Scientist: A loop tyrosine stands beside a helix of hydrophobic and acidic residues on our target, a carrier domain-containing protein.

Target sequence: MNDLEKELAALMIGELNLEDIQLDALTADTPLYGEGFGLDSIDILEVALLISKKYGFELRSGDPDNQKIFASLGSLAAYVAEHRTR

Starting minibinder: SNERRLEIGKAYYKLFLEEQGEDLEEEVEEMDLDEAQEIIHEFIFEFPKEFGISEEMAERILKALQ

This is the structural model for those sequences.
């Protein structure tokens, strides 16, 4: 995992209180929804809120591919890296 | 916790309705967790054109949960 992927994983584990998830067992391919992290739709919403606040960008309506953005830890990190302002 | 997750879902949906000029606060406050999960799932995955998050929206929602 690169540094951003580790940072995001730690953010999700801490903020969502994911007690069953071990950071050192994760990979970039770890799924977010339904498997891996085991998030539901509201957890995904909370993740979206957290990254928007922390990295200073907006998730735009109109042309998002949310299934791809939230598919895995690596997909989320790539999206954040592309759009972050801080 | 389920209480925190319900509050997050309600807060987002309430702000969405405000942007549409709707005053349905009482209906939102009566939602249960299953209803909130279904609505948010639809926004994120079924109707992604309706799903958007601004930095201001994120700040307001997350601050309200402190």
């Amino acid at each position: 995992m690169n540094d951003l992927e580790k940072e995001l994983a730690a953010l999700m584990i801490g903020e969502l209180n994911l007690e069953d998830i071990q950071l050192d067992a994760l990979t970039a391919d770890t799924p977010l929804y339904g498997e891996g992290f085991g998030l539901d739709s509201i957890d995904i919403l909370e993740v979206a809120l957290l990254i928007s606040k922390k990295y200073g960008f907006e998730l735009r309506s109109g042309d998002p591919d949310n299934q791809k953005i939230f598919a895995s830890l690596g997909s989320l990190a790539a999206y954040v890296a592309e759009h972050r302002t801080r | 916790s389920n209480e925190r997750r319900l509050e997050i879902g309600k807060a987002y949906y309430k702000l969405f309705l405000e942007e549409q000029g709707e005053d349905l606060e009482e209906e939102v406050e009566e939602m249960d967790l299953d209803e909130a999960q279904e609505i948010i799932h639809e926004f994120i995955f079924e109707f992604p054109k309706e799903f958007g998050i601004s930095e201001e929206m994120a700040e307001r929602i997350l601050k309200a949960l402190q």

Colleague: Every structure and binding effect we discuss is inferred by computation rather than observed.

Scientist: What does P48I+I53M+A58I do to the binder?

Colleague: It ranks lower. Binder loop residue Ile53 nestles against target Ala48, Leu49 and Leu59, whereas methionine only grazes Leu59. On helix 4, Ile58 loses alanine's packing against target Leu49. Loop residue Ile48 reaches target Phe70, but the pose shifts, suggesting a poorer fit. The starting sequence remains the working design.

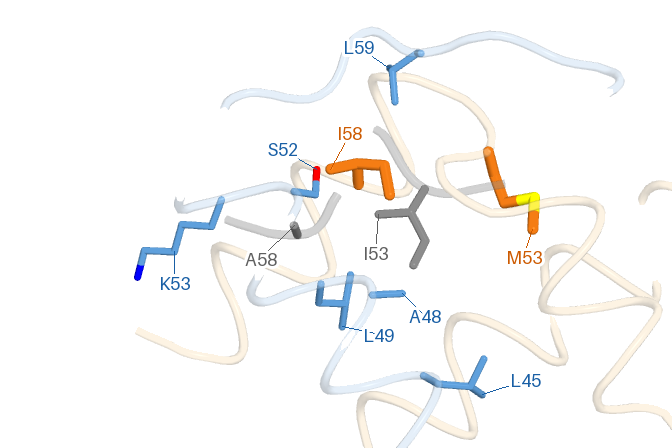
I53M and A58I near target Leu49 and Leu59, with old side chains gray, new ones orange and target residues blue. Each close-up shows one of several predicted models, with close polar atoms joined by dashes; the description keeps to bonds found in a majority of the models.

Scientist: And H41F+E50Q+G52P?

Colleague: The modelled interface improves. On binder helix 3, Phe41 trades histidine's hydrogen bond to target Tyr33 for packing against Tyr33 and Ser41. In the binder loop, Pro52 meets target Glu58, and Gln50 settles against target Arg60, Gly62 and Asp63, perhaps because it lacks glutamate's charge. All three enter the working design.

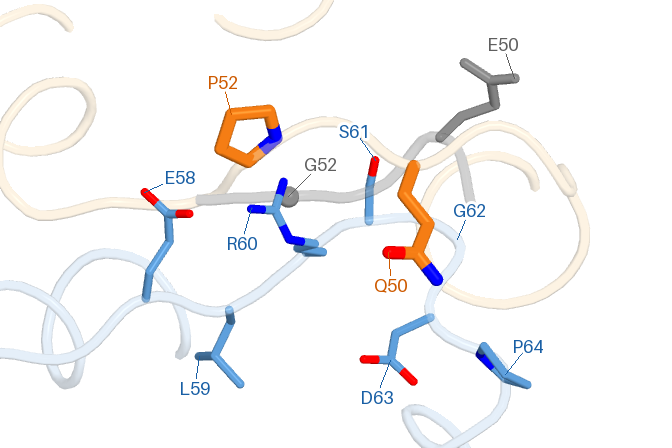
E50Q and G52P beside target Glu58, Arg60 and Asp63.

Scientist: How about R5K+G9A+F51L?

Colleague: Predicted affinity is much lower, which the contacts hardly explain. On binder helix 1, Lys5 retains the salt bridges to target Asp40 and Asp43, and Ala9 adds packing against target Ile42. Loop residue Leu51 keeps the backbone bonds to target Ser61.

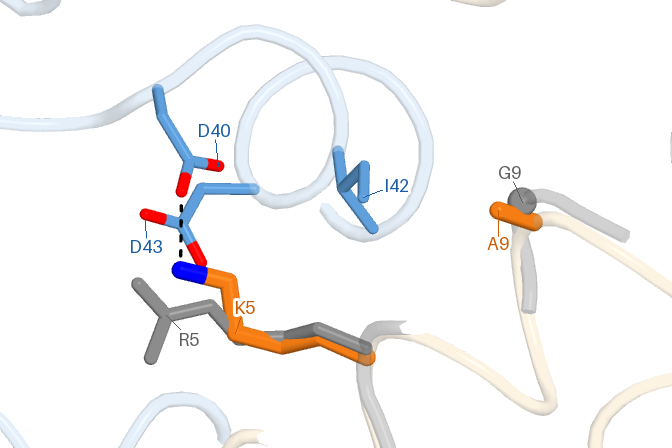
R5K and G9A near target Asp40, Ile42 and Asp43.

Scientist: What about R5K+I44L+F51L?

Colleague: This mutant ranks far lower. Lys5 and Leu51 preserve their predecessors' bonds, but binder Leu44, on helix 3, stops packing against target Asn66. Binder Tyr12 also loses its hydrogen bond to target Ser61.

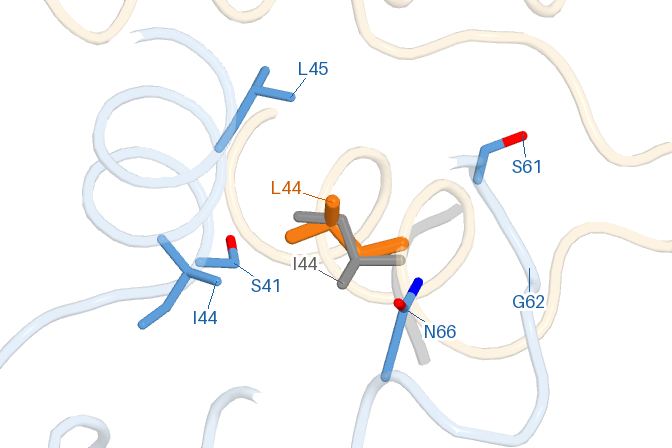
I44L near target Ile44, Leu45 and Asn66.

Scientist: And I44L+K49E+F51V?

Colleague: The modelled interface deteriorates sharply. Binder Leu44 exchanges packing against target Asn66 for Ser41. In the binder loop, position 49 stays peripheral despite its charge reversal, and Val51 keeps its backbone bonds. Side-chain shape at 44 or 51 may matter.

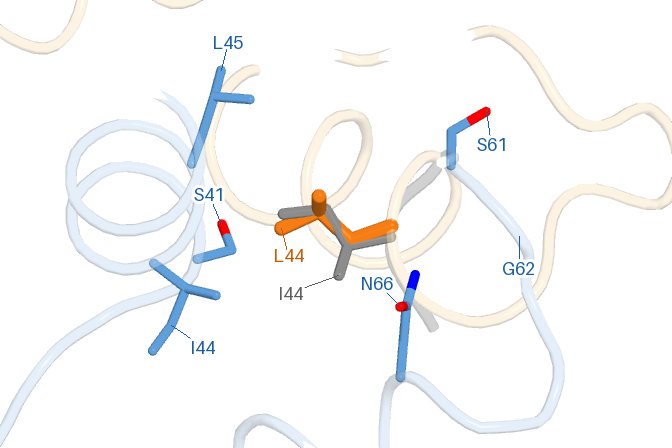
I44L beside target Ser41, Leu45 and Asn66.

Scientist: What happens with A36W+P48N+I53S?

Colleague: It is predicted to be highly damaging, and the binder cannot be placed reliably. Binder Ala36, on helix 3, and Pro48 make only glancing contacts, while Ile53 lies among target Leu45, Ala48, Leu49 and Leu59. Small, polar serine probably suits that patch poorly, though tryptophan's bulk could also interfere.

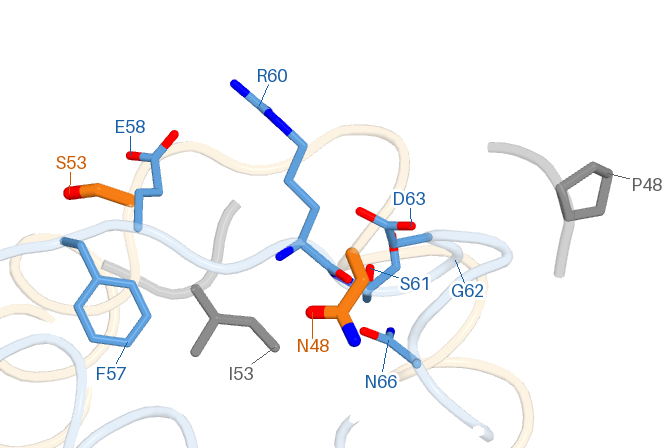
I53S and P48N laid onto the working design's pose, near target Phe57, Arg60 and Gly62.

Scientist: How does F41L+F47N+E55L fare?

Colleague: It ranks much lower. Binder Leu41 keeps phenylalanine's partners, and loop position 47 still just brushes target Gly62. On helix 4, Leu55 cannot make glutamate's salt bridge to target Arg86, a plausible cost.

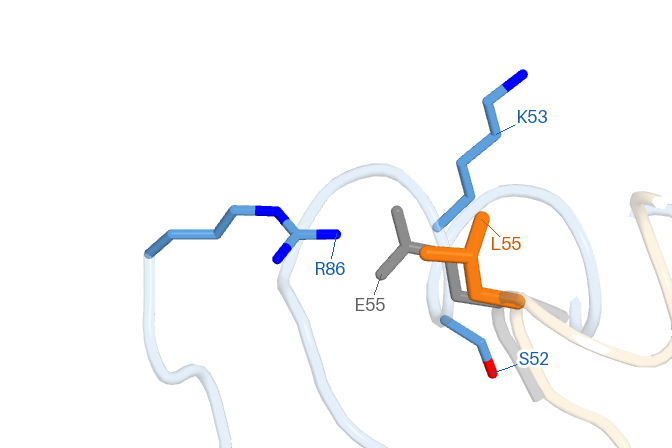
E55L near target Lys53 and Arg86.

Scientist: And Y12F+F47S+I61V?

Colleague: Predicted affinity is lower. Without tyrosine's hydroxyl, Phe12 on binder helix 1 still touches target Leu45 but cannot hydrogen-bond to Ser61, which may contribute. Binder Ser47 stays marginal, and Val61, on helix 4, keeps contact with target Leu49.

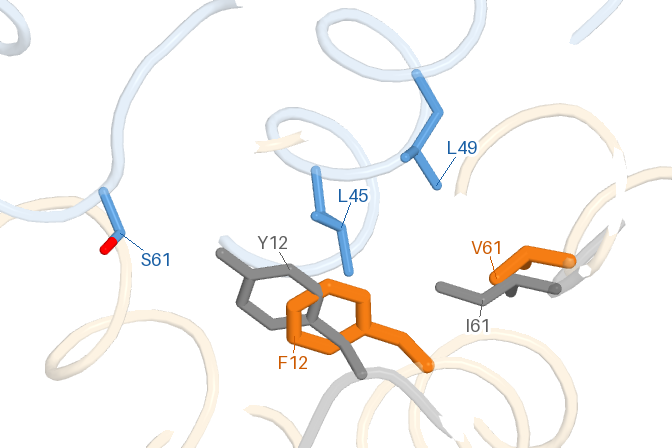
Y12F and I61V with target Leu45, Leu49 and Ser61.

Scientist: What of Q37D+F41H+F51L?

Colleague: The modelled interface deteriorates greatly. Gln37, on binder helix 3, hydrogen-bonds to target Asp40; aspartate instead brings like charges together, probably causing repulsion. Binder His41 only skims target Tyr33, while Leu51 holds its backbone bonds.

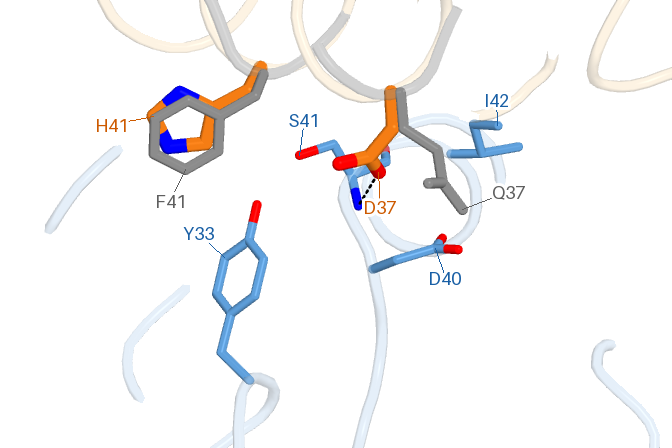
Q37D and F41H beside target Tyr33 and Asp40.

Scientist: And R4H+A36M+I44M?

Colleague: It is predicted to be tolerated, ranking about the same. On binder helix 1, His4 replaces arginine's salt bridge to target Glu46 with a hydrogen bond. Met36 gains packing against target Ile42, and Met44 shifts its packing to target Ser61 while keeping its backbone bonds. Gains may offset losses; the working design stays unchanged.

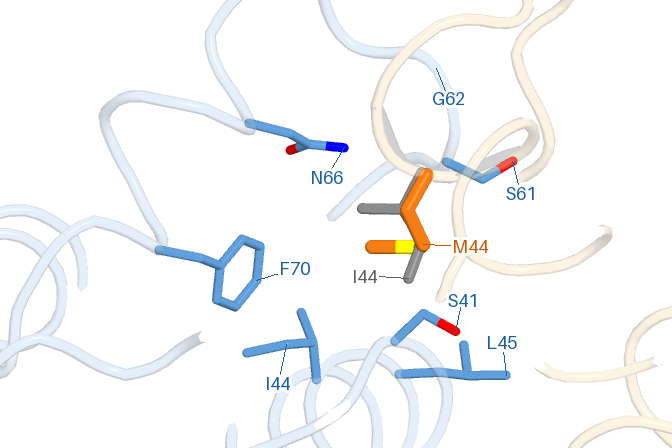
I44M near target Leu45, Ser61 and Asn66.

Scientist: What does R5E+Y12D+E59V do?

Colleague: It ranks far lower, with no dependable bound arrangement. The binder gives up Arg5, which pairs with target Asp40 and Asp43, Tyr12, which covers target Leu45, and helix 4's Glu59, which pairs with target Lys53. The acidic site probably repels the new carboxylates.

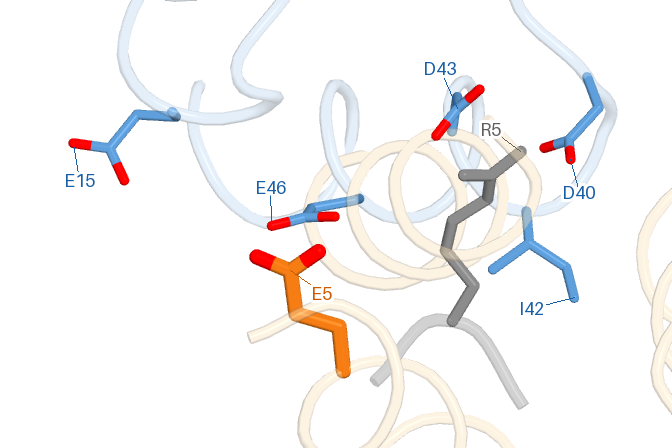
R5E laid onto the working design's pose, near target Asp40 and Asp43.

Scientist: How about Y12M+Q37K+I53Y?

Colleague: Predicted affinity is much lower, even though binder Lys37 gains a salt bridge to target Asp40. Met12 loses target Ser61, and Tyr53 loses target Ala48 and Ser52. Neighboring binder residues let go of target Glu58, so the ring may be too large for this spot.

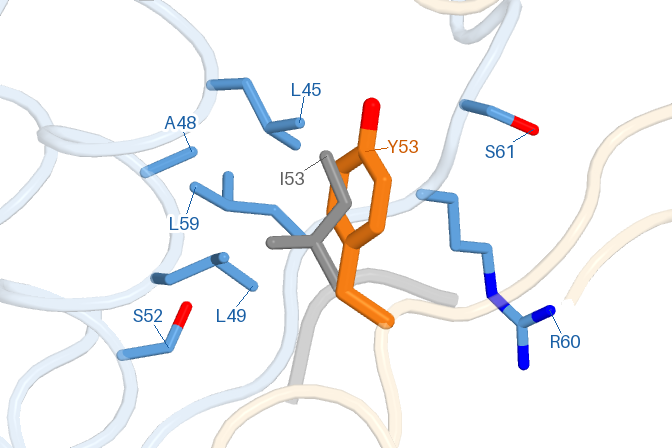
I53Y among target Ala48, Leu49 and Leu59.

Scientist: And R5K+I40A+F41H?

Colleague: That combination is predicted to be very damaging. Binder Lys5 keeps its salt bridges, but Ala40, on helix 3, no longer reaches target Leu45, and His41 loses target Tyr33. Reduced hydrophobic coverage is one likely cause.

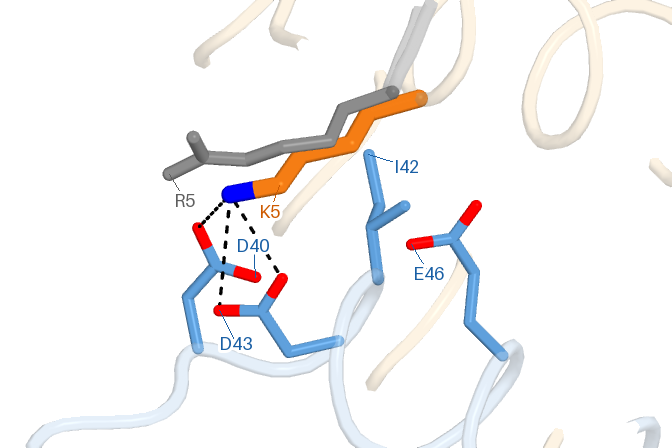
R5K beside target Asp40, Ile42 and Asp43.

Scientist: What about R5K+I40V+Q50E?

Colleague: It ranks far lower. Binder Lys5 and Val40 retain their partners, while Glu50 puts a negative charge near target Asp63. Every mutant containing R5K fares badly, so arginine's broad charged group may suit the aspartates better, but that mutation never appears alone.

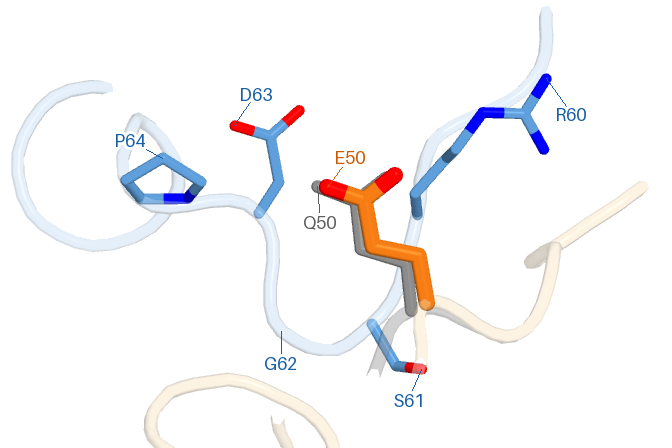
Q50E near target Arg60 and Asp63.

Scientist: And A58S+E59I+I61M?

Colleague: The modelled interface deteriorates severely. Binder Ser58 scarcely reaches target Leu49, Met61 loses it, and Ile59 forfeits the salt bridge to target Lys53. Helix 4 seems to lose both hydrophobic and electrostatic support.

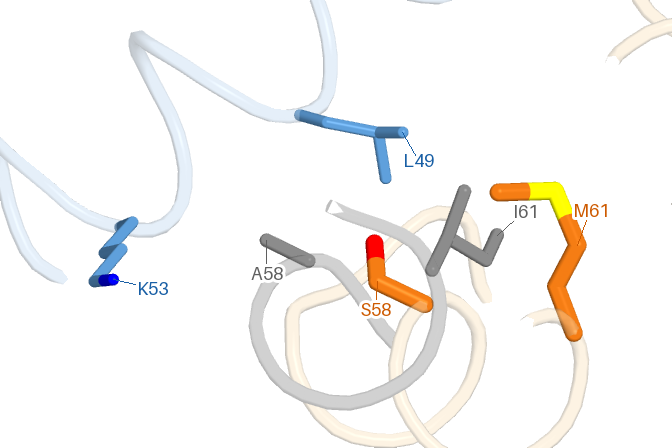
A58S and I61M near target Leu49 and Lys53.

Scientist: How does F41H+Q50E+P52E compare?

Colleague: It ranks lower. Binder His41 has little contact with target Tyr33, and Glu50 has no lasting partner. Glu52 leaves target Glu58 for Arg60 and a hydrogen bond to Ser61, apparently too little compensation.

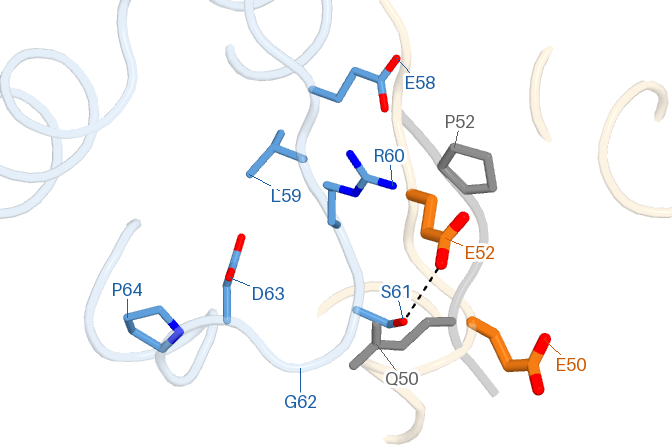
P52E and Q50E beside target Glu58, Arg60 and Ser61.

Scientist: What about I8M+F43L+L62F?

Colleague: Predicted affinity is much higher. On binder helix 4, Phe62 keeps leucine's contacts with target Leu49 and Leu50 and adds Glu46. On helix 1, Met8 keeps target Glu46 but drops Ile42 and Leu45, while helix 3's Leu43 loses a backbone bond to target Gly62. The larger ring at 62 may cover the target helix better, but the contacts do not fully explain the gain, and no mutation is isolated. This becomes the working design.

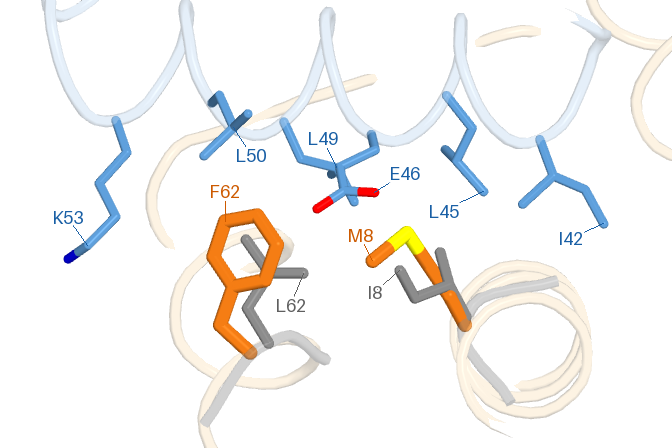
I8M and L62F near target Glu46, Leu49 and Leu50.

Scientist: And R5E+M8K+F41N?

Colleague: It ranks far lower, and its placement is uncertain. Binder Glu5 would face the target aspartates that arginine pairs with, while Lys8 and Asn41 replace nonpolar side chains resting against target Glu46 and Tyr33. Repulsion and lost packing plausibly combine.

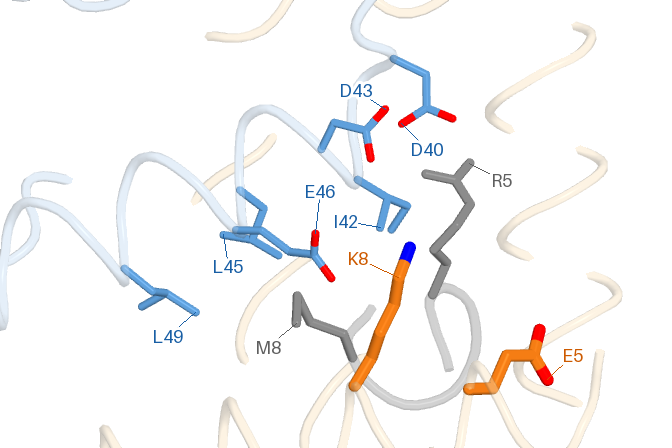
M8K and R5E laid onto the working design's pose, near target Asp40, Asp43 and Glu46.

Scientist: Which design is best overall?

Colleague: The one carrying H41F+E50Q+G52P and I8M+F43L+L62F. It ranks far higher than the start and has a confidently predicted interface.

Its sequence: SNERRLEMGKAYYKLFLEEQGEDLEEEVEEMDLDEAQEIIFELIFEFPKQFPISEEMAERIFKALQ

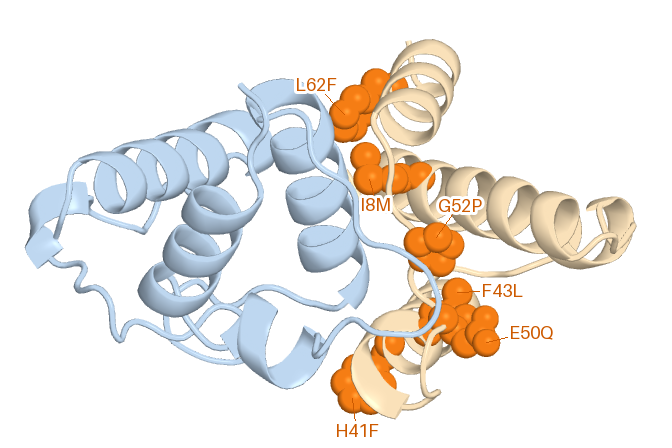
The final complex, with the target pale blue, the binder pale orange and side chains that differ from the start as orange spheres.

Scientist: So what does this target want from a binder?

Colleague: Since the mutations come in groups, individual preferences are inferences. The predictions favor well-fitted nonpolar side chains along the target helix: binder Ile40 against target Ile42 and Leu45, and binder Ile53, Ala58, Ile61 and Phe62 around target Leu49. They also favor aromatic rings, with binder Phe41 against target Tyr33 and binder Tyr12 against target Leu45.

Around that core they favor complementary polar groups: binder Arg5 for target Asp40 and Asp43, binder Glu55 for target Arg86, and neutral glutamines at binder positions 37 and 50. They disfavor acids at binder positions 5, 37 and 50, and combinations that shrink Ile40, replace Phe51 or Ile53, or pull helix 4 away from target Leu49.